The target is a TetR family transcriptional regulator from Gracilibacillus.

Target sequence: MAARRAVEQELTRQMIIDVAHELFVEEGYQNVSMRKIARSLGYSHGAIYYHFKNKADLLTAMVDQDFAMINNEIDKLDHLNMKNEEKLRQLLLGYIQFGVNHKHHYEVMFMIRDKEVNSHTMESPNKSYYRFSKKVAELTNNQLPVTVIWSVFLMLHGFVAQYCRTDQSYENIRGLAETHVHLILRAINN

Starting binder sequence: MSEEDRILKELSADPEDAEAAREFVRLLEAMRGTYLGRLLKPGFIRFFYEQYLRKKRERRAAA

A model of the two together, with the target as the first chain:
Amino acid sequence: MAARRAVEQELTRQMIIDVAHELFVEEGYQNVSMRKIARSLGYSHGAIYYHFKNKADLLTAMVDQDFAMINNEIDKLDHLNMKNEEKLRQLLLGYIQFGVNHKHHYEVMFMIRDKEVNSHTMESPNKSYYRFSKKVAELTNNQLPVTVIWSVFLMLHGFVAQYCRTDQSYENIRGLAETHVHLILRAINN
Amino acid sequence: MSEEDRILKELSADPEDAEAAREFVRLLEAMRGTYLGRLLKPGFIRFFYEQYLRKKRERRAAA
Repeated sequence: MAARRAVEQELTRQMIIDVAHELFVEEGYQNVSMRKIARSLGYSHGAIYYHFKNKADLLTAMVDQDFAMINNEIDKLDHLNMKNEEKLRQLLLGYIQFGVNHKHHYEVMFMIRDKEVNSHTMESPNKSYYRFSKKVAELTNNQLPVTVIWSVFLMLHGFVAQYCRTDQSYENIRGLAETHVHLILRAINN
Repeated sequence: MSEEDRILKELSADPEDAEAAREFVRLLEAMRGTYLGRLLKPGFIRFFYEQYLRKKRERRAAA
């Protein structure tokens, strides 16, 4: 049997993260092993462990990347020349648009219900929620109680949680998203 | 000692504002009591505490 030098794509962390997003959502976090991820990519079980120590380590890296995406969207508001009320509207609509357009990412960020995952302190989720909360506070002249900001977040999350598990695009549900955000804004603008 | 541990210690050591401090802790625990509670650990407490301190200053100014 002749040994042949293969020109093969090097296994990267990003390749593993991309497949893991898909598998965790389609099959559930608990039902996906590092071995299954390796098989899906066509690599050895050992090759995956070169990049990630375990499944929790992989999940942390995925979560960090996902929250970096939404943090970037929040930061873009600083470049807009518009009044704070409209920036707030864009922030809330942008949250819904992000979640509905990035369904697999959103589920990994917010909707994995695993005791080991839930017991871990993950720095990126709480830093991102803090950034969101501070932005809402700033755009409302620091008048909203933290508990109201939490309620606003829960209202956004409830909407996205329903629609991220459908095949609907943001364009299809834009009118509903606008209605939902309008009601939120009326509620906090008394 | 973590920043959260310091804040909780400061809250428990302030007898002049004891009821507000107890309410702060109750609300923090209630918000954290769901699967979304990981969004509020550990960094959230500083933001909540800044609001508590602002309200405390307002109470003193009104007296």

All structures and binding outcomes here are computed, not measured.

Q: The first round combines L36V and L40D. Binder L36 packs on target W150 and H157, and binder L40 on target Y129 and W150. Is weaker binding predicted than with the starting design?

A: Yes, far weaker binding is predicted. The variant has no reliable pose, so its contacts are unknown. A shorter side chain and a charge against aromatic rings could each be costly.

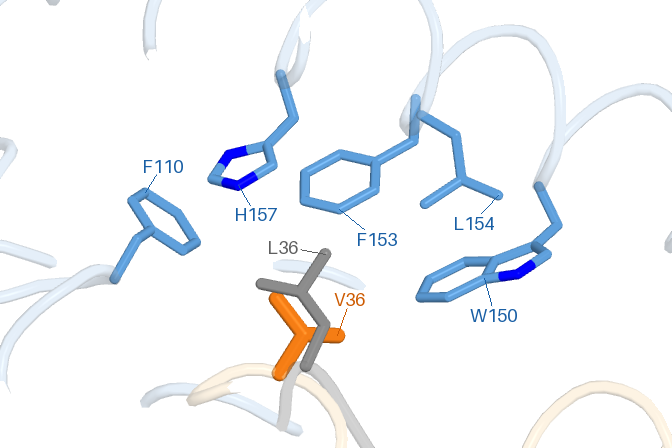
L36V near target W150 and H157, with the old side chain gray, the new one orange and target residues blue. Here and below, any dashes link polar atoms that lie close in one sampled model; the text counts only contacts that most of the models share.

Q: Binder Y35 lies against target R113 and hydrogen-bonds to it and H157, while binder R38 bonds to the target's M109 backbone. Should Y35F with R38Y be expected to bind worse than the current lead?

A: Yes, it is predicted to bind far worse, with no dependable placement. Removing the tyrosine hydroxyl and the arginine's hydrogen-bond donors may strip away polar anchors.

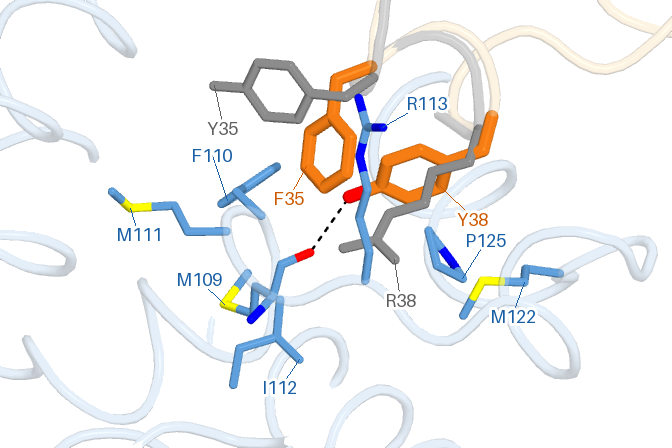
Y35F and R38Y near target M109, F110 and R113.

Q: R38Y now comes with K41S. Binder R38 bonds to the target's M109 backbone, and the backbone of binder K41 to target N126. Does this variant lose predicted affinity?

A: Yes, predicted affinity falls, and the pose is again uncertain. Serine retains the backbone groups, so suspicion leans toward the tyrosine, but neither mutation is tested alone.

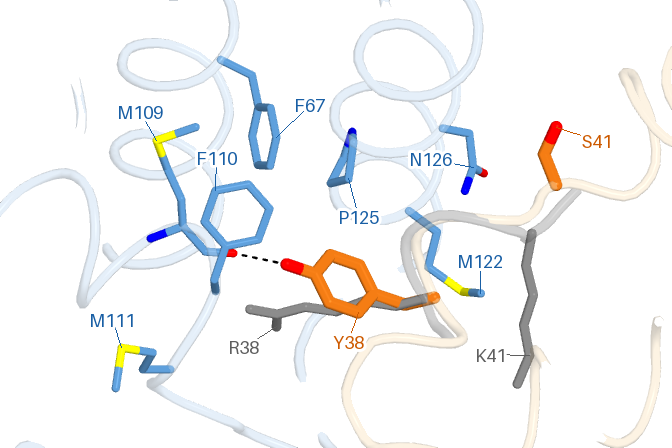
R38Y and K41S near target M109, P125 and N126.

Q: Binder L40 rests on target Y129 and W150, and binder R54 hydrogen-bonds to the target's N142 backbone. Do L40K and R54Q improve predicted binding?

A: No, they make it far worse, leaving no trustworthy pose. Both charged replacements at position 40 appear in variants predicted to be much weaker, suggesting that this aromatic patch resists charge, though each has a companion mutation.

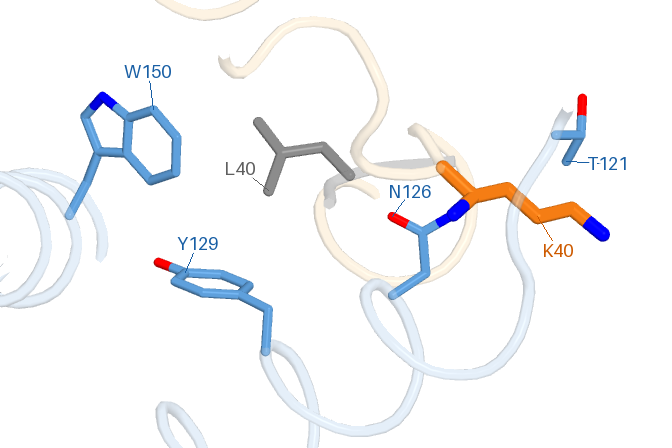
L40K near target Y129 and W150.

Q: Binder F48 packs against target V146. Is the F48L variant expected to bind less well than the current lead?

A: Yes, much weaker binding is expected, and the binder cannot be placed with confidence. Leucine is still hydrophobic, so the ring's size or shape probably matters, either for covering V146 or for supporting the binder's fold.

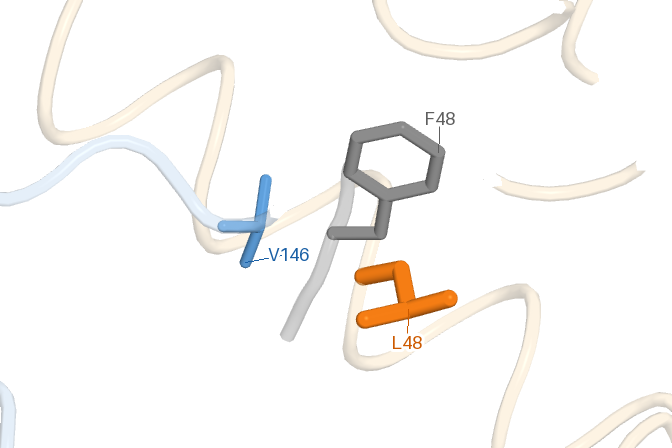
F48L beside target V146.

Q: Binder L39 sits among target F110, P125, Y129 and F153. Should L39M be expected to bind worse than the current lead?

A: No, it is predicted to bind better, and it becomes the current lead. M39 packs on target F110 and P125, while binder L40 gains target P125 and F153. Binder Y35 trades its hydrogen bond to target H157 for one to N118, and the bonds from binder R38 and K41 disappear. Flexible, unbranched methionine may let the helix settle more comfortably.

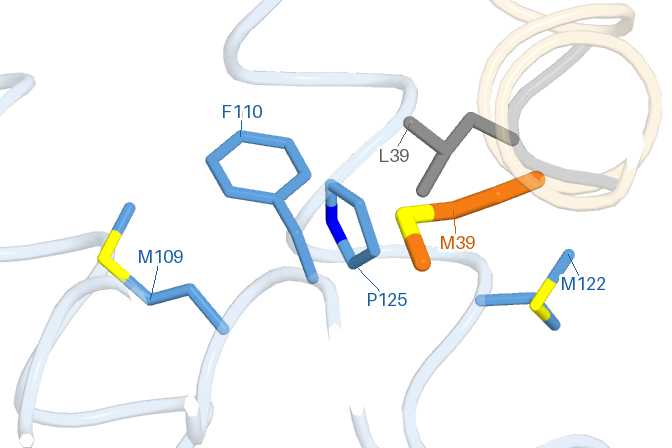
L39M near target F110 and P125, with the old binder laid onto the new pose.

Q: Binder L36 now contacts target F110, F153 and H157, and binder R46 lies on target Y130. Does L36F with R46L lose predicted affinity?

A: Yes, predicted affinity is lost. F36 additionally reaches target W150 and L154, and L46 stays on Y130, but binder Y35 loses its bond to target N118. The larger ring may displace its neighbors, so touching more need not mean fitting better.

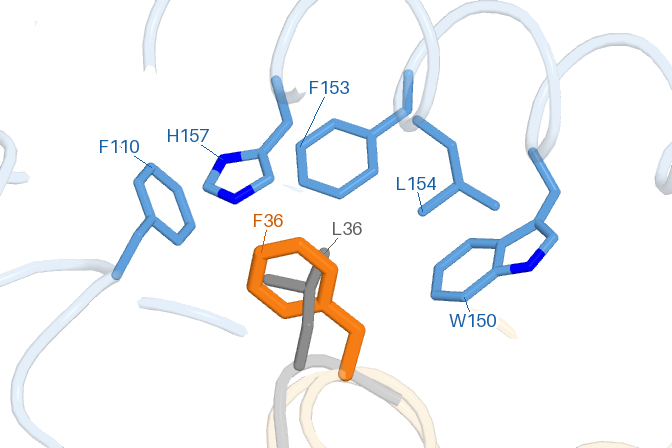
L36F near target F110, W150, F153, L154 and H157.

Q: Binder R38 now has no stable target contact, while binder F47 packs on target S133, K134, A137, V146 and I149. Do R38D and F47L make a better predicted binder?

A: Yes, they do, and both enter the current lead. D38 also lacks a stable contact, and L47 lies on target Y130, S133, K134 and V146. Binder E50 gains a salt bridge to target K134, and binder Q51 a bond to the target's L144 backbone. The smaller leucine may let these neighbors approach, although aspartate's share is unknown.

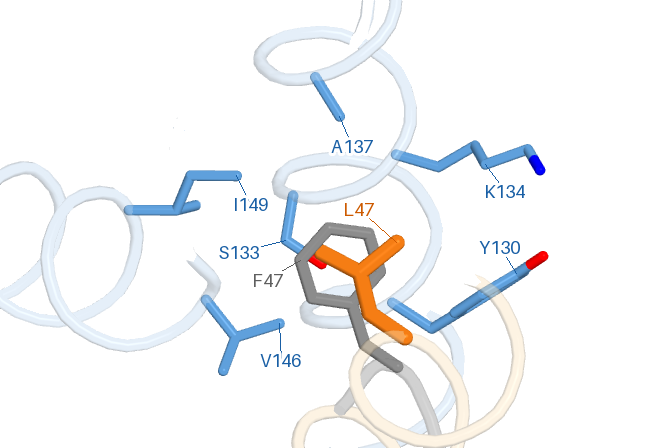
F47L near target Y130, S133, K134 and V146.

Q: Binder Q51 touches target V146 and hydrogen-bonds to the backbone there and at L144. Is weaker binding predicted for Q51L?

A: No, comparable binding is predicted, and the current lead stays. L51 gives up those bonds and packs on target N142. Such bonds may add little net benefit, since water can satisfy the same groups.

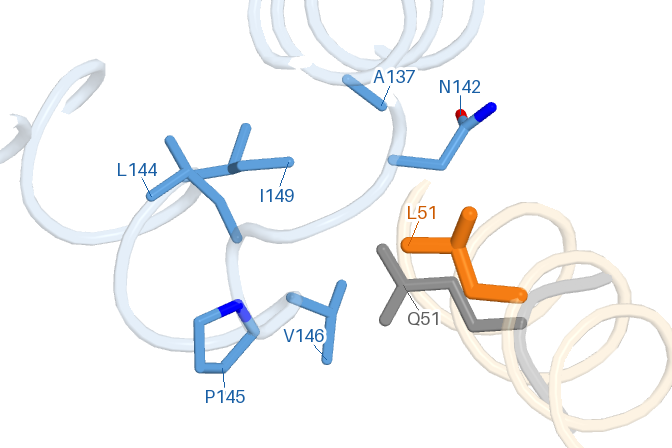
Q51L near target N142, L144 and V146.

Q: Binder L47 contacts target Y130, S133, K134 and V146. Binder E50 packs on and hydrogen-bonds to Y130, and forms a salt bridge with K134. Should L47A with E50D be expected to bind worse?

A: No, the prediction is about the same, so neither is adopted. A47 only grazes the target, and D50 keeps Y130 but loses the salt bridge. New bonds from the backbone of binder M39 and G43 to target N126 may compensate.

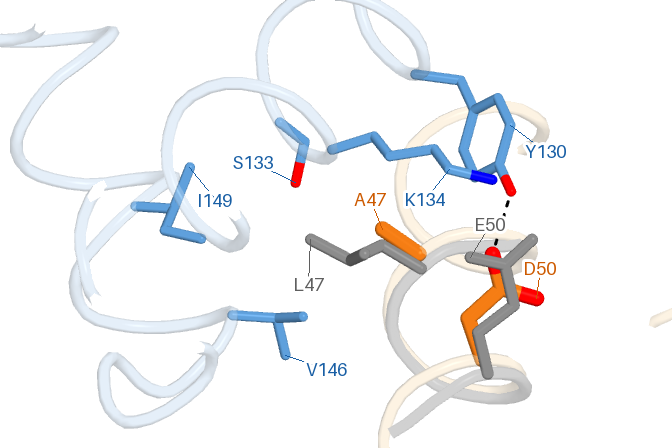
L47A and E50D near target Y130, S133, K134 and V146.

Q: Binder R54 leans on target N142. Does R54K lose predicted affinity?

A: No, predicted affinity is roughly preserved, and the current lead is unchanged. K54 scarcely reaches N142, suggesting that this peripheral contact contributes little.

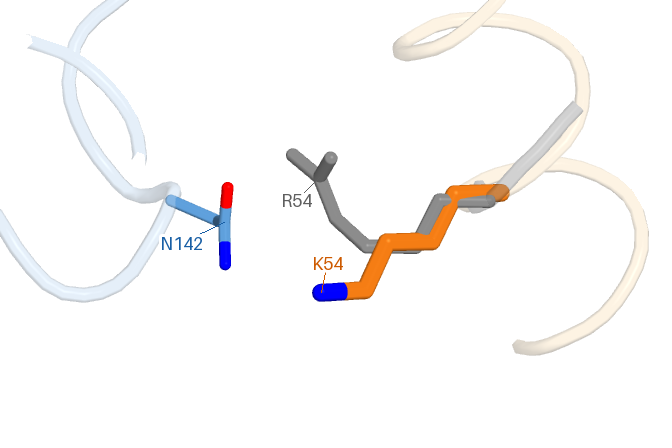
R54K beside target N142.

Q: Binder E50 engages target Y130 and K134 through packing, a hydrogen bond and a salt bridge. Does E50P improve predicted binding?

A: No, it makes it far worse. P50 has no lasting target contact, binder L47 loses target K134, and binder R54 loses target N142. Beyond removing the acid, proline probably distorts the helix, since it lacks a backbone amide hydrogen.

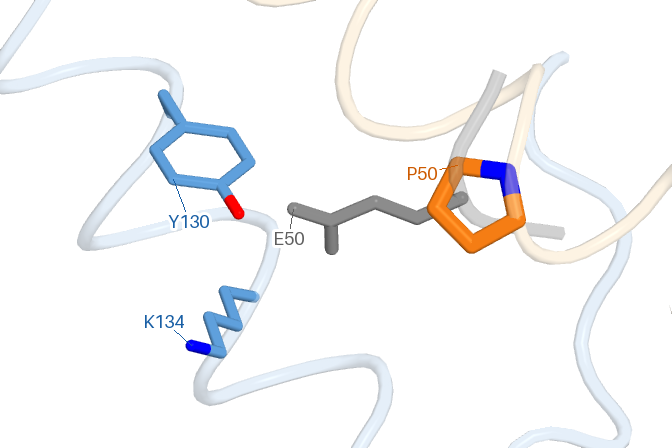
E50P near target Y130 and K134.

Q: Binder Y35 packs on target F110 and R113 and bonds to the I112 backbone, while binder E50 holds target Y130 and K134. Is weaker binding expected from Y35K with E50K?

A: Yes, weaker binding is expected. K35 retains only R113, K50 merely brushes Y130 and K134, and binder Q51 loses its bond to target V146. Each lysine faces a positive target residue, so repulsion is plausible at either site.

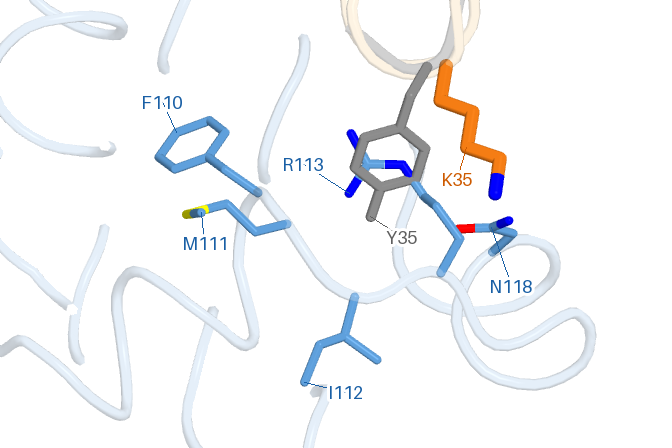
Y35K near target F110, I112 and R113.

Q: Binder M31 rests on target W150, and binder L40 on target P125, Y129, W150 and F153. Should M31L with L40T be expected to bind worse than the current lead?

A: No, it is predicted to bind better, and both mutations are carried forward. L31 stays on W150, while T40 packs on Y129, W150 and F153 and adds a hydrogen bond to W150. Binder Y35 shifts to target M122 and the M109 backbone. Threonine may suit this patch by offering a polar partner without a charge, though L31 could also contribute.

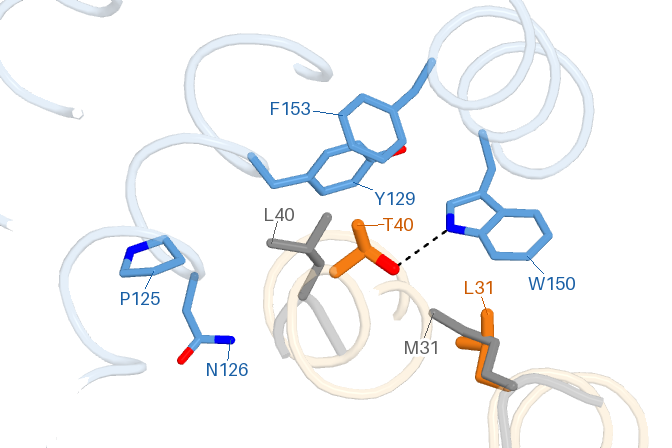
M31L and L40T near target Y129, W150 and F153.

Q: Binder L27 touches target T147, and binder E50 bonds to target Y130 and pairs with K134. Does L27F with E50D lose predicted affinity?

A: Yes, predicted affinity drops. F27 still touches T147, and D50 keeps Y130 but loses the salt bridge. The backbone bonds from binder D38 and M39 to target N126 also vanish. E50D was tolerated alongside L47A, so the bulkier F27 or the different surroundings may be responsible.

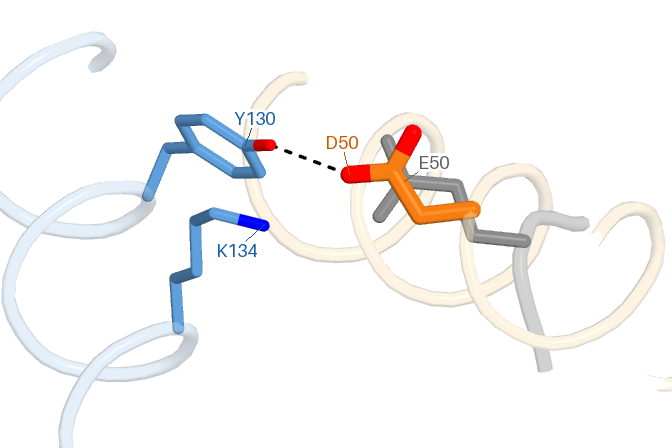
E50D near target Y130 and K134.

Q: Binder L31 packs against target W150. Does L31H make a better predicted binder?

A: No, a far worse one. H31 still meets W150, but binder Y35 moves from target M109 and M122 to I112 and R113, and binder D38 loses its bond to target N126. A rigid, polar ring probably fits poorly where leucine and methionine both serve.

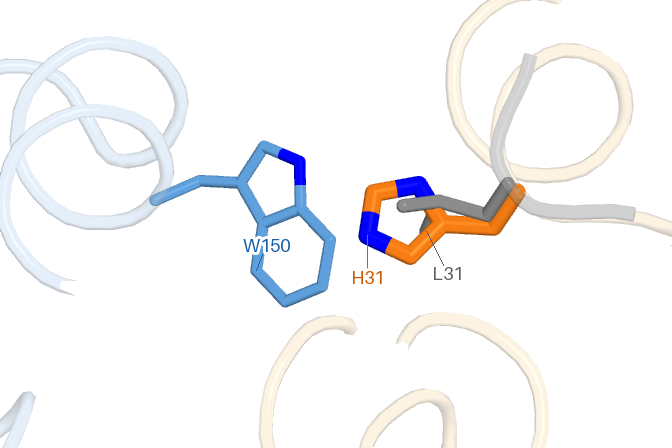
L31H beside target W150.

Q: Binder L36 contacts target F110, F153 and H157. Binder M39 packs on target F67, F110, M122, P125 and F153, and its backbone bonds to N126. Is weaker binding predicted for L36I with M39S?

A: Yes, far weaker binding is predicted, so the current lead stands. I36 keeps the same partners, but S39 makes only glancing contact, and binder T40 loses its packing on target W150. Serine likely leaves a hydrophobic pocket unfilled, though isoleucine may share the cost.

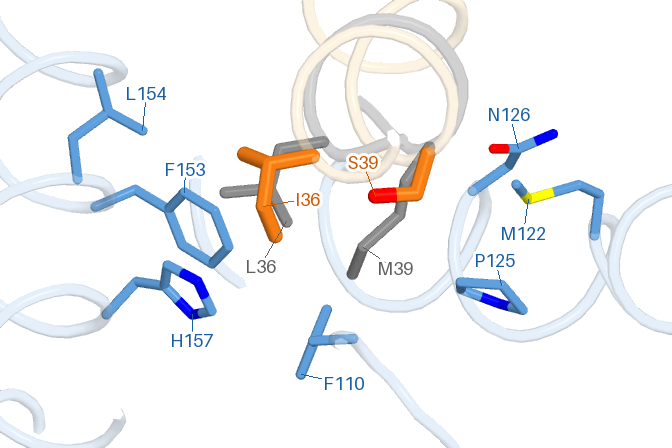
L36I and M39S near target F110, M122, P125 and F153.

The best design overall carries M31L, R38D, L39M, L40T and F47L. It has a confidently modelled interface and is predicted to bind far better than the start.

Final binder sequence: MSEEDRILKELSADPEDAEAAREFVRLLEALRGTYLGDMTKPGFIRLFYEQYLRKKRERRAAA

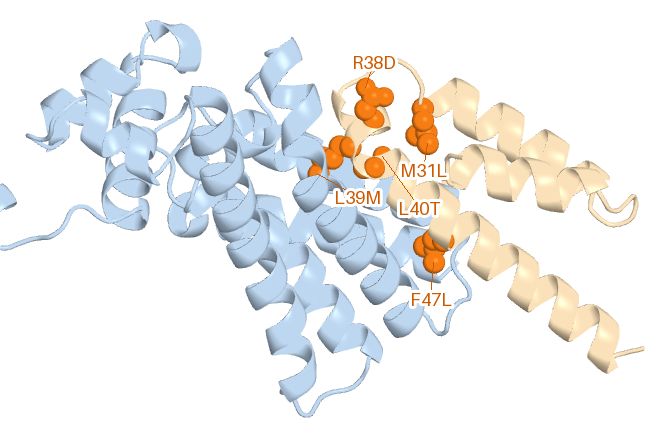
The final complex, with the target pale blue, the binder pale orange and side chains that differ from the start as orange spheres.

The predictions favor a binder helix that fills the target's hydrophobic surface around F110, P125, W150 and F153. On the binder, they favor flexible methionine at 39, leucine at 36, a nonpolar side chain at 31 against target W150, and phenylalanine at 48 against target V146. Uncharged threonine at 40 and tyrosine at 35 combine packing with hydrogen bonding, though neither is tested alone.

Farther along the binder helix, leucine at 47 and glutamate at 50 suit the target's Y130 and K134 region, while positions 51 and 54 tolerate the single mutations tried. The predictions argue most directly against histidine at 31, leucine at 48 and proline at 50. Paired mutations also suggest avoiding charge at 40, serine at 39, tyrosine at 38, and lysine facing target R113 or K134.